# Changing a minibinder against an MDMPI C-terminal domain-containing protein

The target was the MDMPI C-terminal domain-containing protein from Pelomonas saccharophila.

Target sequence: MPSESRGLGFMLVNERDVPPVEEQPDMKVQSWRLVRLPCGDRHLVTLRNGGIARVTSAVESVDLASRTVTTTSGRLYSLLAPPEAGQLERGVLQAAAAQLLGRTDTLDVSDATWEEMIRRVAT

Starting binder: SEKKEKEAAKQIEAFLSQLRGFLELLIAGIEDDEEAKRKIEEFYEEIVKFFKKFIRRLSKESGIDIKLDDEKIRRAIDEIMEEVLRRWRRRRAQ

The predicted pose of the binder on its target:
């Protein structure tokens, strides 16, 4: 990898402000996108509290029937809506994912993943 | 309470930092000054609405009546956009 990320100049949201898993084991999310790293790991990015982007630990499993995502922390995320489609909100989530993960090579796989969820339920 | 006010201020600062980061990434690859300005300005009203929505949610959850009216919100956004453009122009001049 040729160069260091310029993301060092941004203030990152500290995930330590999220409640412990034991206190809040599941989270309901309305605004979200899903990004994938070159290694194959996926991360959910959500807008919390009406505007703060948070990036999850790596996705461990996706339950298509219940539309839920479980991450390596053990936390469960219930997806209440299709992937965020608002132009600004999408951009904020994508930018935050890049910044919080410290990477510029993330791929947004939200729509493809959602389409697969809908297709499998229909069959 | 003082703890809730401090946490609310911390979240407002995080929101502004996030917005600044988004705008910087939005124009990072643009070479033309007028194109960079236009790109940022296309989001202006959406950003105002996003900020207002965030403040309403934060006020409800914190129990603090946050006094940020339309004028103050727009001024904050104007200042961030000017700062983002100023830093972008400086980087290009180097």
């Amino acid at each position: 990898m040729p160069s260091e990320s310029r993301g060092l100049g941004f203030m990152l949201v500290n995930e330590r402000d999220v409640p412990p898993v034991e206190e809040q084991p599941d989270m309901k999310v309305q605004s979200w996108r899903l990004v994938r790293l070159p290694c194959g790991d996926r991360h959910l990015v959500t807008l919390r509290n009406g505007g703060i982007a948070r990036v999850t630990s790596a996705v461990e499993s996706v339950d298509l029937a219940s539309r839920t995502v479980t991450t390596t922390s053990g936390r469960l995320y219930s997806l209440l809506a299709p992937p965020e489609a608002g132009q600004l909100e999408r951009g904020v989530l994508q930018a935050a994912a890049a910044q919080l993960l410290g990477r510029t090579d993330t791929l947004d796989v939200s729509d493809a993943t959602w389409e697969e969820m809908i297709r499998r339920v229909a069959t | 309470s003082e703890k809730k006010e401090k946490e609310a201020a911390k979240q407002i600062e995080a929101f502004l930092s996030q917005l600044r980061g988004f705008l910087e990434l939005l124009i990072a690859g643009i070479e033309d000054d007028e194109e960079a300005k236009r790109k940022i300005e296309e989001f202006y009203e959406e950003i105002v609405k996003f900020f207002k929505k965030f403040i309403r949610r934060l006020s409800k959850e914190s129990g603090i009546d946050i006094k940020l009216d339309d004028e103050k919100i727009r001024r904050a956004i104007d200042e961030i956009m000017e700062e983002v453009l100023r830093r972008w122009r400086r980087r290009r001049a180097q």

All structures and binding outcomes here were predicted by computer, and none was measured.

## Trial 1: Gly21Met/Phe43Gln

We begin with Gly21, in the binder's first helix, whose backbone hydrogen-bonded to target Gln99, and Phe43, in its second, which rested against target Gln87 and Leu88. The variant came out behind in the prediction, leaving the starting design as the incumbent. Met21 lay against Gln99, but Gln43 only grazed Leu88. Losing that ring's hydrophobic cover may have hurt.

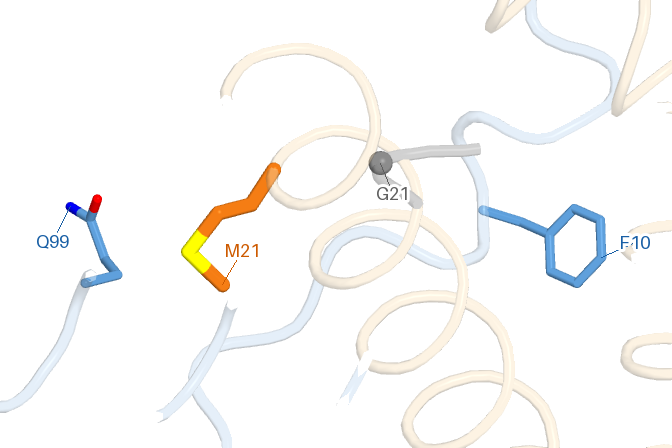
Gly21Met near target Phe10 and Gln99, with old side chains gray, new ones orange and target residues blue. Only one of the repeated predictions is pictured each time, with dashes for its possible hydrogen bonds; the text goes by what most predictions agree on, which may be fewer bonds.

## Trial 2: Phe22Leu/Phe50Tyr

Binder Phe22 lay along a target helix at Leu88, Gly91, Val92 and Ala95, while Phe50 met Leu47, Gly51 and Leu88. The predicted effect was strongly negative. No reliable binding arrangement emerged. Leucine may have underfilled this greasy patch, or tyrosine's hydroxyl may have lacked a partner.

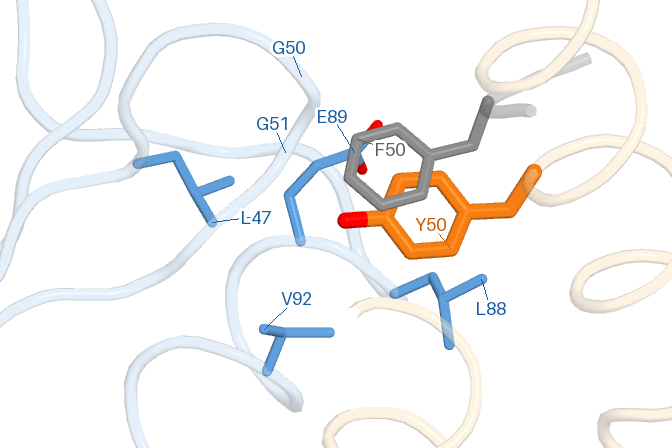
Phe50Tyr with target Leu47, Gly51 and Leu88.

## Trial 3: Glu24Asp/Leu25Val/Phe54Leu

Binder Glu24 had no lasting contact, Leu25 touched target Ala95 and Gln99, and Phe54 covered Gly50 and Ile52. This combination came out far behind in the prediction. Its placement was uncertain, perhaps because shorter side chains gave up reach on both helices at once.

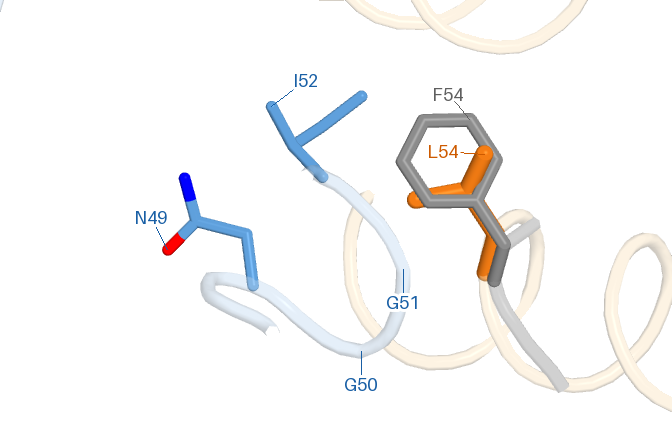
Phe54Leu, overlaid on the earlier pose, by target Gly50 and Ile52.

## Trial 4: Phe43Tyr/Phe54Tyr/Glu61Ala

Here the binder's rings on target Leu88 and Ile52 each gained a hydroxyl, and Glu61, which brushed target Asn49, was shortened. The prediction was about level with the incumbent, which stayed. Tyr43 kept Leu88 and hydrogen-bonded to Gln87, and Tyr54 met Gly51 and Ile52. The shifted pose also brought binder Glu46 near the like-charged target Glu89, possibly offsetting any gain.

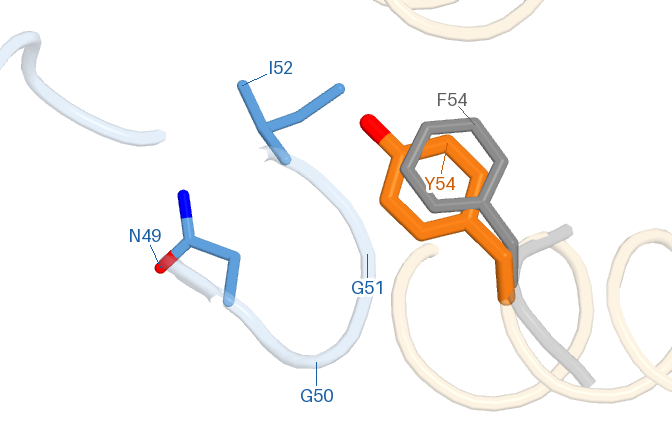
Phe54Tyr by target Gly51 and Ile52, with the old binder overlaid on the new pose.

## Trial 5: Ser17Thr/Glu46Lys

Binder Ser17 made no steady contact, and Glu46 leaned on target Leu88. The predicted effect was roughly neutral, so neither change was kept. Thr17 stayed free, while Lys46 hydrogen-bonded to target Gln87. Even a charge reversal was tolerated here, apparently trading one contact for another.

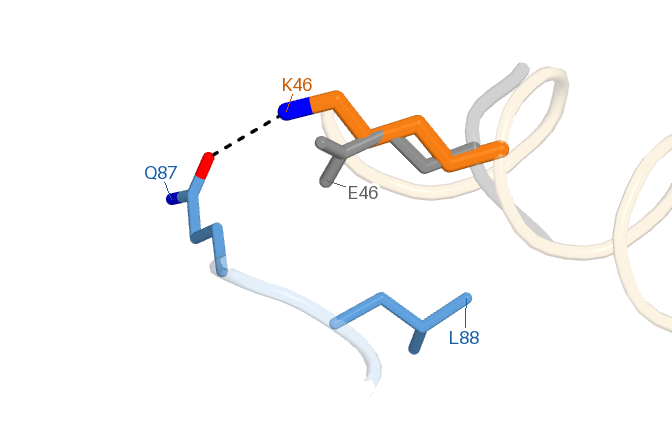
Glu46Lys beside target Gln87 and Leu88.

## Trial 6: Gly21Ala/Phe50Trp/Arg57Gln

Binder Gly21 bonded to target Gln99, Phe50 spanned Leu47, Gly51 and Leu88, and Arg57 lay over loop residue Gly50. In the prediction, the variant came out far behind. Ala21 made only glancing contacts, Trp50 met Leu88 and Val92, and Gln57 lost touch. Binder Phe54 also left target Ile52, suggesting that the second helix had loosened its hold.

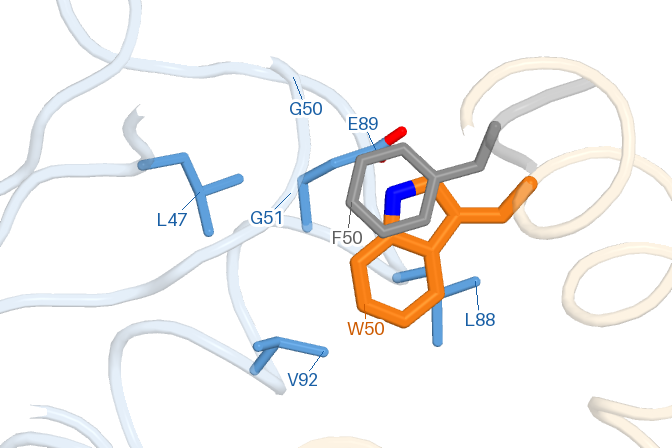
Phe50Trp among target Leu47, Gly51, Leu88 and Val92.

## Trial 7: Gln11Met/Gln18Val/Phe43Tyr

Now consider the polar contacts. Binder Gln11 hydrogen-bonded to target Asn49, and Gln18 to the strand backbone at Gly51 and Ala53, while Phe43 covered Leu88. The predicted effect was large and negative. The binder could not be placed with confidence. Since Tyr43 had been tolerated before, suspicion fell on the other changes, as neither methionine nor valine can replace an amide's hydrogen bonds.

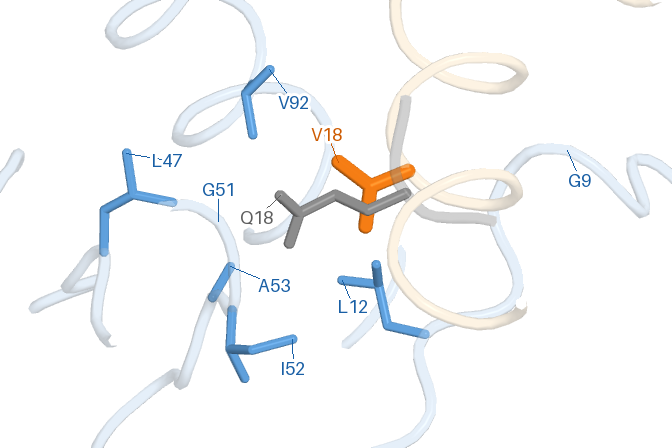
Gln18Val facing target Gly51, Ala53 and Val92.

## Trial 8: Gly21Phe/Phe22His/Glu61Tyr

Binder Gly21 adjoined target Gln99, Phe22 covered the helix around Gly91, and Glu61 skimmed Asn49. These changes came out far behind in the prediction. No dependable pose remained. Polar histidine probably suited the hydrophobic helix face poorly, though a bulky ring at 21 could also have interfered.

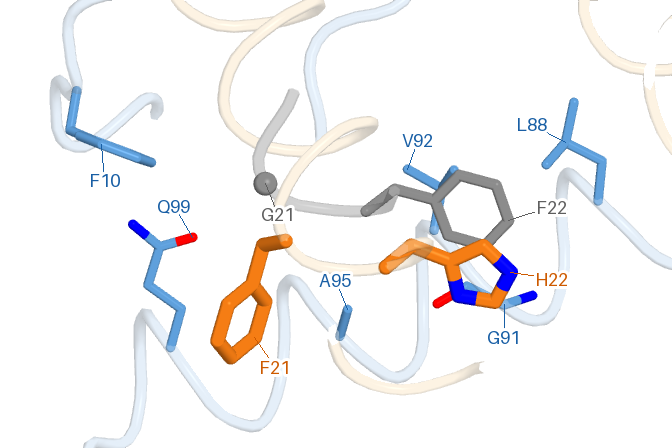
Phe22His/Gly21Phe near target Phe10, Gly91, Val92 and Gln99.

## Trial 9: Phe15Leu/Phe43Ser/Glu46Val

Binder Phe15 rested on target Gly51, while Phe43 and Glu46 shared Leu88. The predicted effect was sharply negative. The docking became uncertain, plausibly because smaller residues left both the strand and Leu88 less covered.

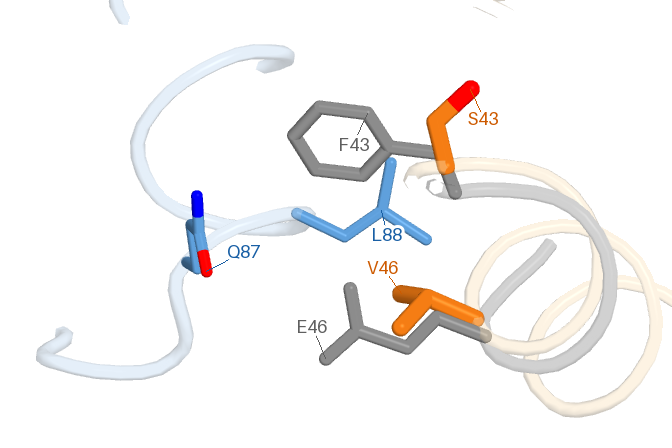
Glu46Val/Phe43Ser, overlaid on the earlier pose, by target Gln87 and Leu88.

## Trial 10: Gln11Asn/Phe22Leu/Phe50Ser

Binder Gln11 reached target Asn49, and Phe22 and Phe50 converged on Leu88. The prediction put this variant far behind. Again no trustworthy pose appeared, and removing both rings probably hollowed out the hydrophobic center.

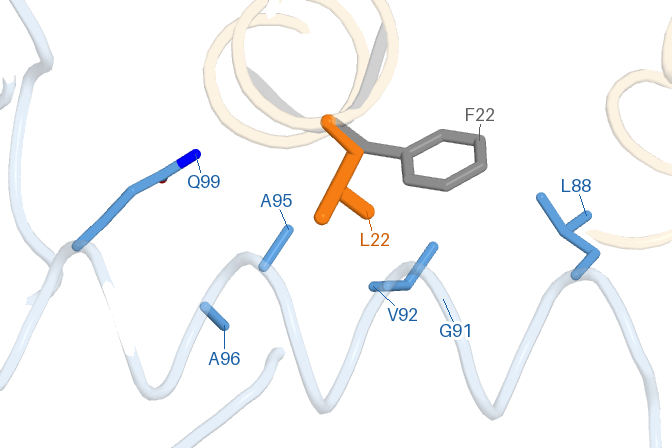
Phe22Leu, overlaid on the earlier pose, against target Leu88, Gly91, Val92 and Ala95.

## Trial 11: Ser17Ile/Phe43Ser/Arg91Glu

Of these binder residues, only Phe43 had steady contacts, with target Gln87 and Leu88; Arg91 sat on the third helix. The predicted effect was negative. The pose moved, Ile17 reached target Met11, and binder Lys53 formed a salt bridge with target Glu89. Ser43, however, lost its contacts, which may have outweighed those additions.

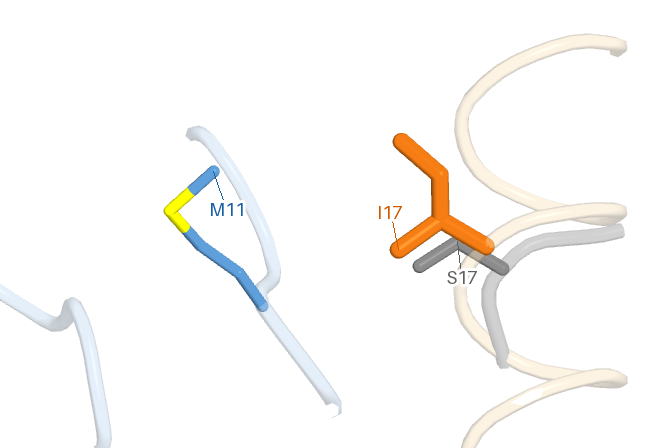
Ser17Ile next to target Met11.

## Trial 12: Phe43Tyr/Ile47Leu

Binder Phe43 and Ile47, a helical turn apart, both touched target Leu88. The variant came out about even in the prediction and was not adopted. Both replacements retained Leu88, and Tyr43 hydrogen-bonded to Gln87, although binder Phe50 slipped off target Gly51. Similar hydrophobic bulk seemed sufficient here.

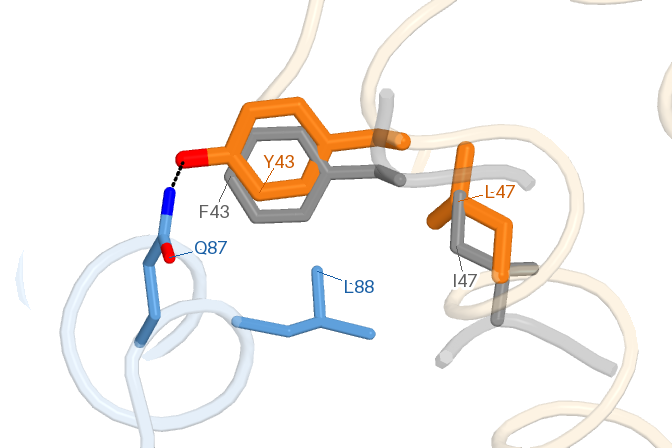
Phe43Tyr/Ile47Leu against target Gln87 and Leu88.

## Trial 13: Ser17Asn/Lys53Arg/Glu61Gln

Binder Ser17 and Lys53 had no steady partners, and Glu61 just brushed target Asn49. This variant came out ahead in the prediction and became the incumbent, carrying all three changes forward. In a shifted pose, Arg53 formed a salt bridge with target Glu89, while Asn17 and Gln61 held no lasting contact. Arginine's long reach toward that acid was a plausible reason, though it was never tested alone.

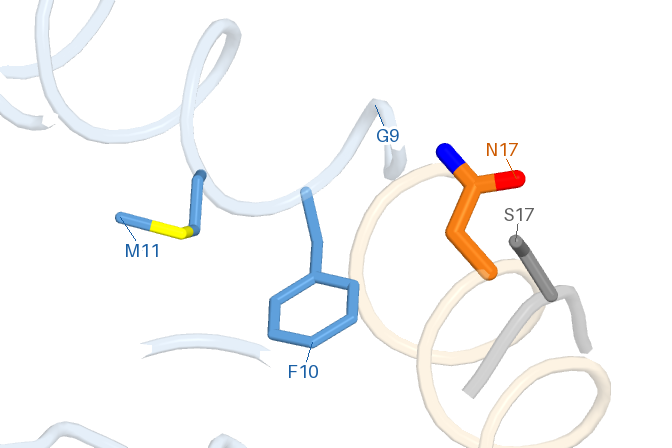
Ser17Asn near target Gly9, Phe10 and Met11.

## Trial 14: Gln18Glu/Leu25Glu/Arg57Lys

In the new incumbent, Gln18 bonded to the target backbone at Gly51 and Ala53, Leu25 met Ala95 and Gln99, and Arg57 covered Gly50. The predicted effect was heavily negative. No convincing complex formed. Glutamate lacks glutamine's hydrogen-bond donor, and burying charge at either 18 or 25 was probably costly.

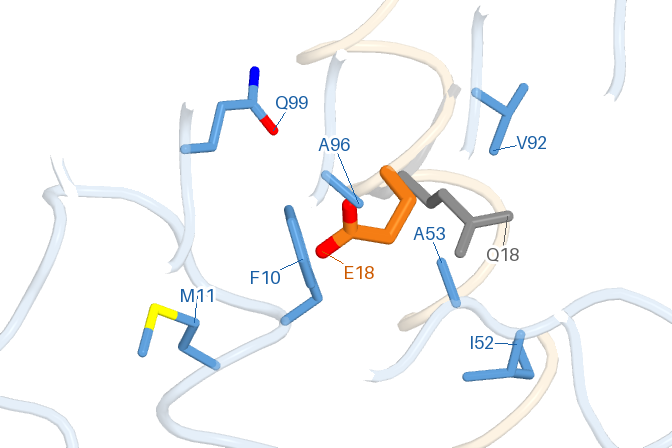
Gln18Glu, overlaid on the earlier pose, near target Ile52, Ala53 and Val92.

## Trial 15: Ala14Gly/Phe22Ile/Glu46Lys

Binder Ala14 grazed target Ile52, Phe22 lay across Gly91 and its neighbors, and Glu46 touched Leu88. The design came out far behind in the prediction. Its pose was unresolved. Lys46 had been tolerated earlier, so the likelier causes were the lost flat ring or glycine weakening the first helix.

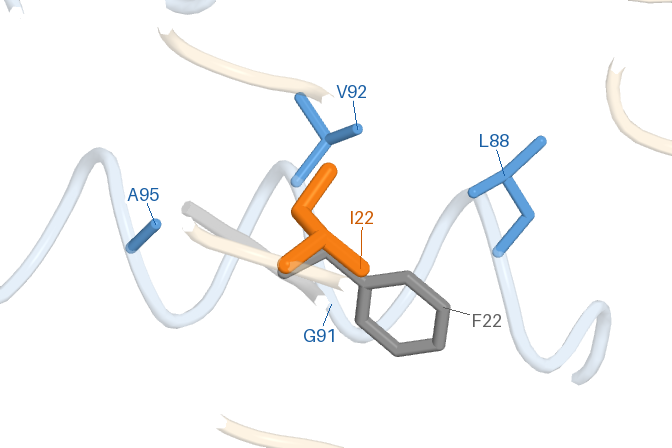
Phe22Ile opposite target Leu88, Gly91, Val92 and Ala95.

## Trial 16: Ala14Glu/Phe15Tyr/Glu46Arg

Binder Ala14 and Phe15 faced the target strand at Ile52, with Phe15 also on Gly51, and Glu46 met Leu88. Here the predicted effect was markedly negative. With no reliable pose to inspect, we can only suspect that added bulk and polarity crowded the strand.

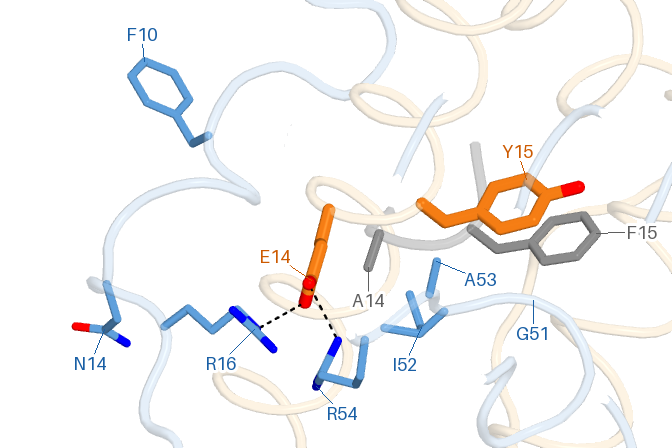
Ala14Glu/Phe15Tyr near target Gly51, Ile52 and Ala53.

## Trial 17: Leu25Gly/Phe43Ser

Binder Leu25 and Phe43 held opposite ends of the target's helix, at Ala95 and Gln99 and at Gln87 and Leu88. The pair came out far behind in the prediction. Neither replacement kept a steady contact. As the binder shifted, Gly21 lost its bond to target Gln99 and Phe22 left Ala95, suggesting that the outer contacts had braced the middle.

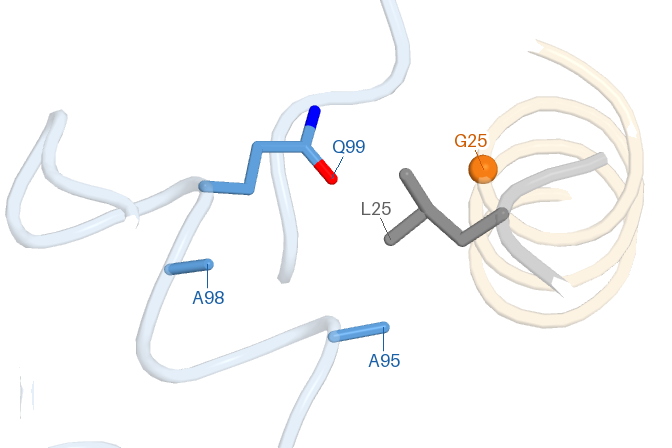
Leu25Gly across from target Ala95, Ala98 and Gln99.

## Trial 18: Glu42Asp/Phe50Trp/Arg57Leu

Binder Glu42 skimmed target Gln87, Phe50 touched Leu47, Gly51, Leu88 and Glu89, and Arg57 lay on Gly50. The predicted effect was negative. Trp50 exchanged Glu89 for Val92, Asp42 lost contact, and Leu57 scarcely reached Gly50. As in trial 6, Trp50 arrived with the loss of Arg57, so either could have been responsible.

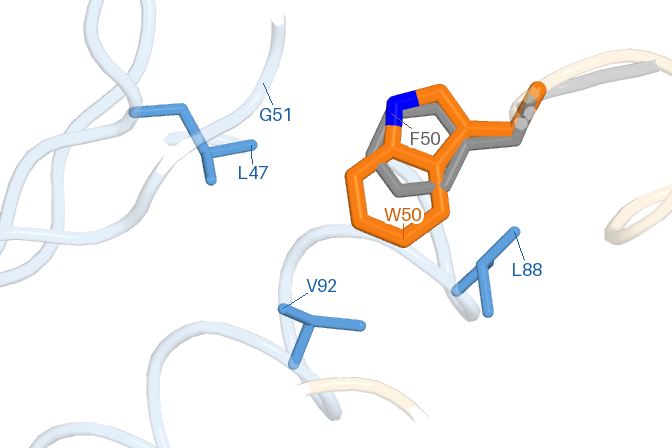
Phe50Trp by target Leu47, Gly51, Leu88 and Val92, with the old binder overlaid on the new pose.

## Trial 19: Gly21Val/Leu25Tyr

Binder Gly21 offered only its backbone to target Gln99, and Leu25 touched Ala95 and Gln99. In the prediction this pair came out ahead, and it became the incumbent. Val21 nestled among target Phe10, Leu12, Ala95 and Gln99, while Tyr25 lay over Ala95 and Ala98. The pose shifted, binder Asn17 hydrogen-bonded to the backbone of target Met11, and binder Arg20 and Glu24 reached Phe10. Together, the changes probably helped by drawing this target loop into the interface.

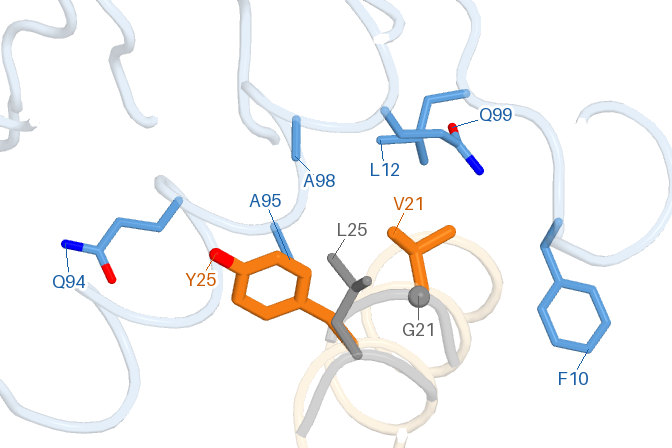
Gly21Val/Leu25Tyr with target Phe10, Leu12, Ala95, Ala98 and Gln99.

## What the predictions favor

The best design combined Ser17Asn/Gly21Val/Leu25Tyr/Lys53Arg/Glu61Gln and came out far ahead of the start in the prediction, with a confidently modelled interface. Its third helix also took part: binder Glu83 and Arg87 touched target Phe10, and Arg87 hydrogen-bonded to the backbone of target Leu8.

Final binder: SEKKEKEAAKQIEAFLNQLRVFLEYLIAGIEDDEEAKRKIEEFYEEIVKFFKRFIRRLSKQSGIDIKLDDEKIRRAIDEIMEEVLRRWRRRRAQ

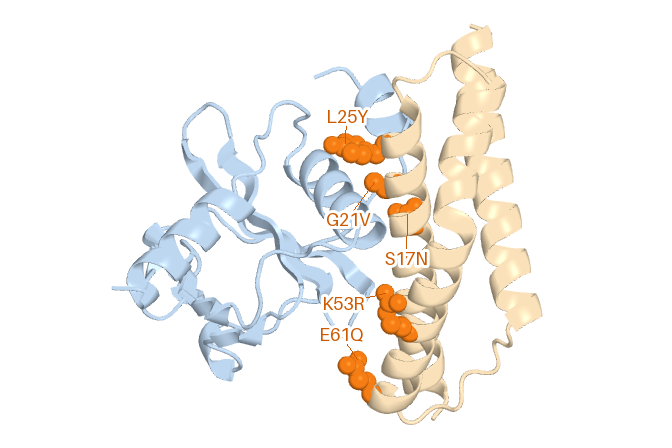
The final complex, with the target pale blue, the binder pale orange and side chains differing from the start as orange spheres.

So what did this target want? Because changes always came in groups, each preference is an inference. The predictions favored a hydrophobic center around target Leu88 and Val92, with phenylalanine at binder positions 22 and 50, phenylalanine or tyrosine at 43, and isoleucine or leucine at 47. Along the target's strand and adjoining loop, they favored Gln18 for backbone hydrogen bonds, rings at 15 and 54, and Arg57 over target Gly50.

At the edges, they favored Arg53 opposite target Glu89, Asn17 by the backbone of target Met11, and compact Val21 paired with aromatic Tyr25 between the target's Phe10 loop and helix. Alanine, methionine and phenylalanine at 21 appeared only in variants that came out behind. Beyond those, the predictions argued against shrinking the central rings, enlarging Phe50, removing the amide of Gln18, or putting a small or acidic residue at 25.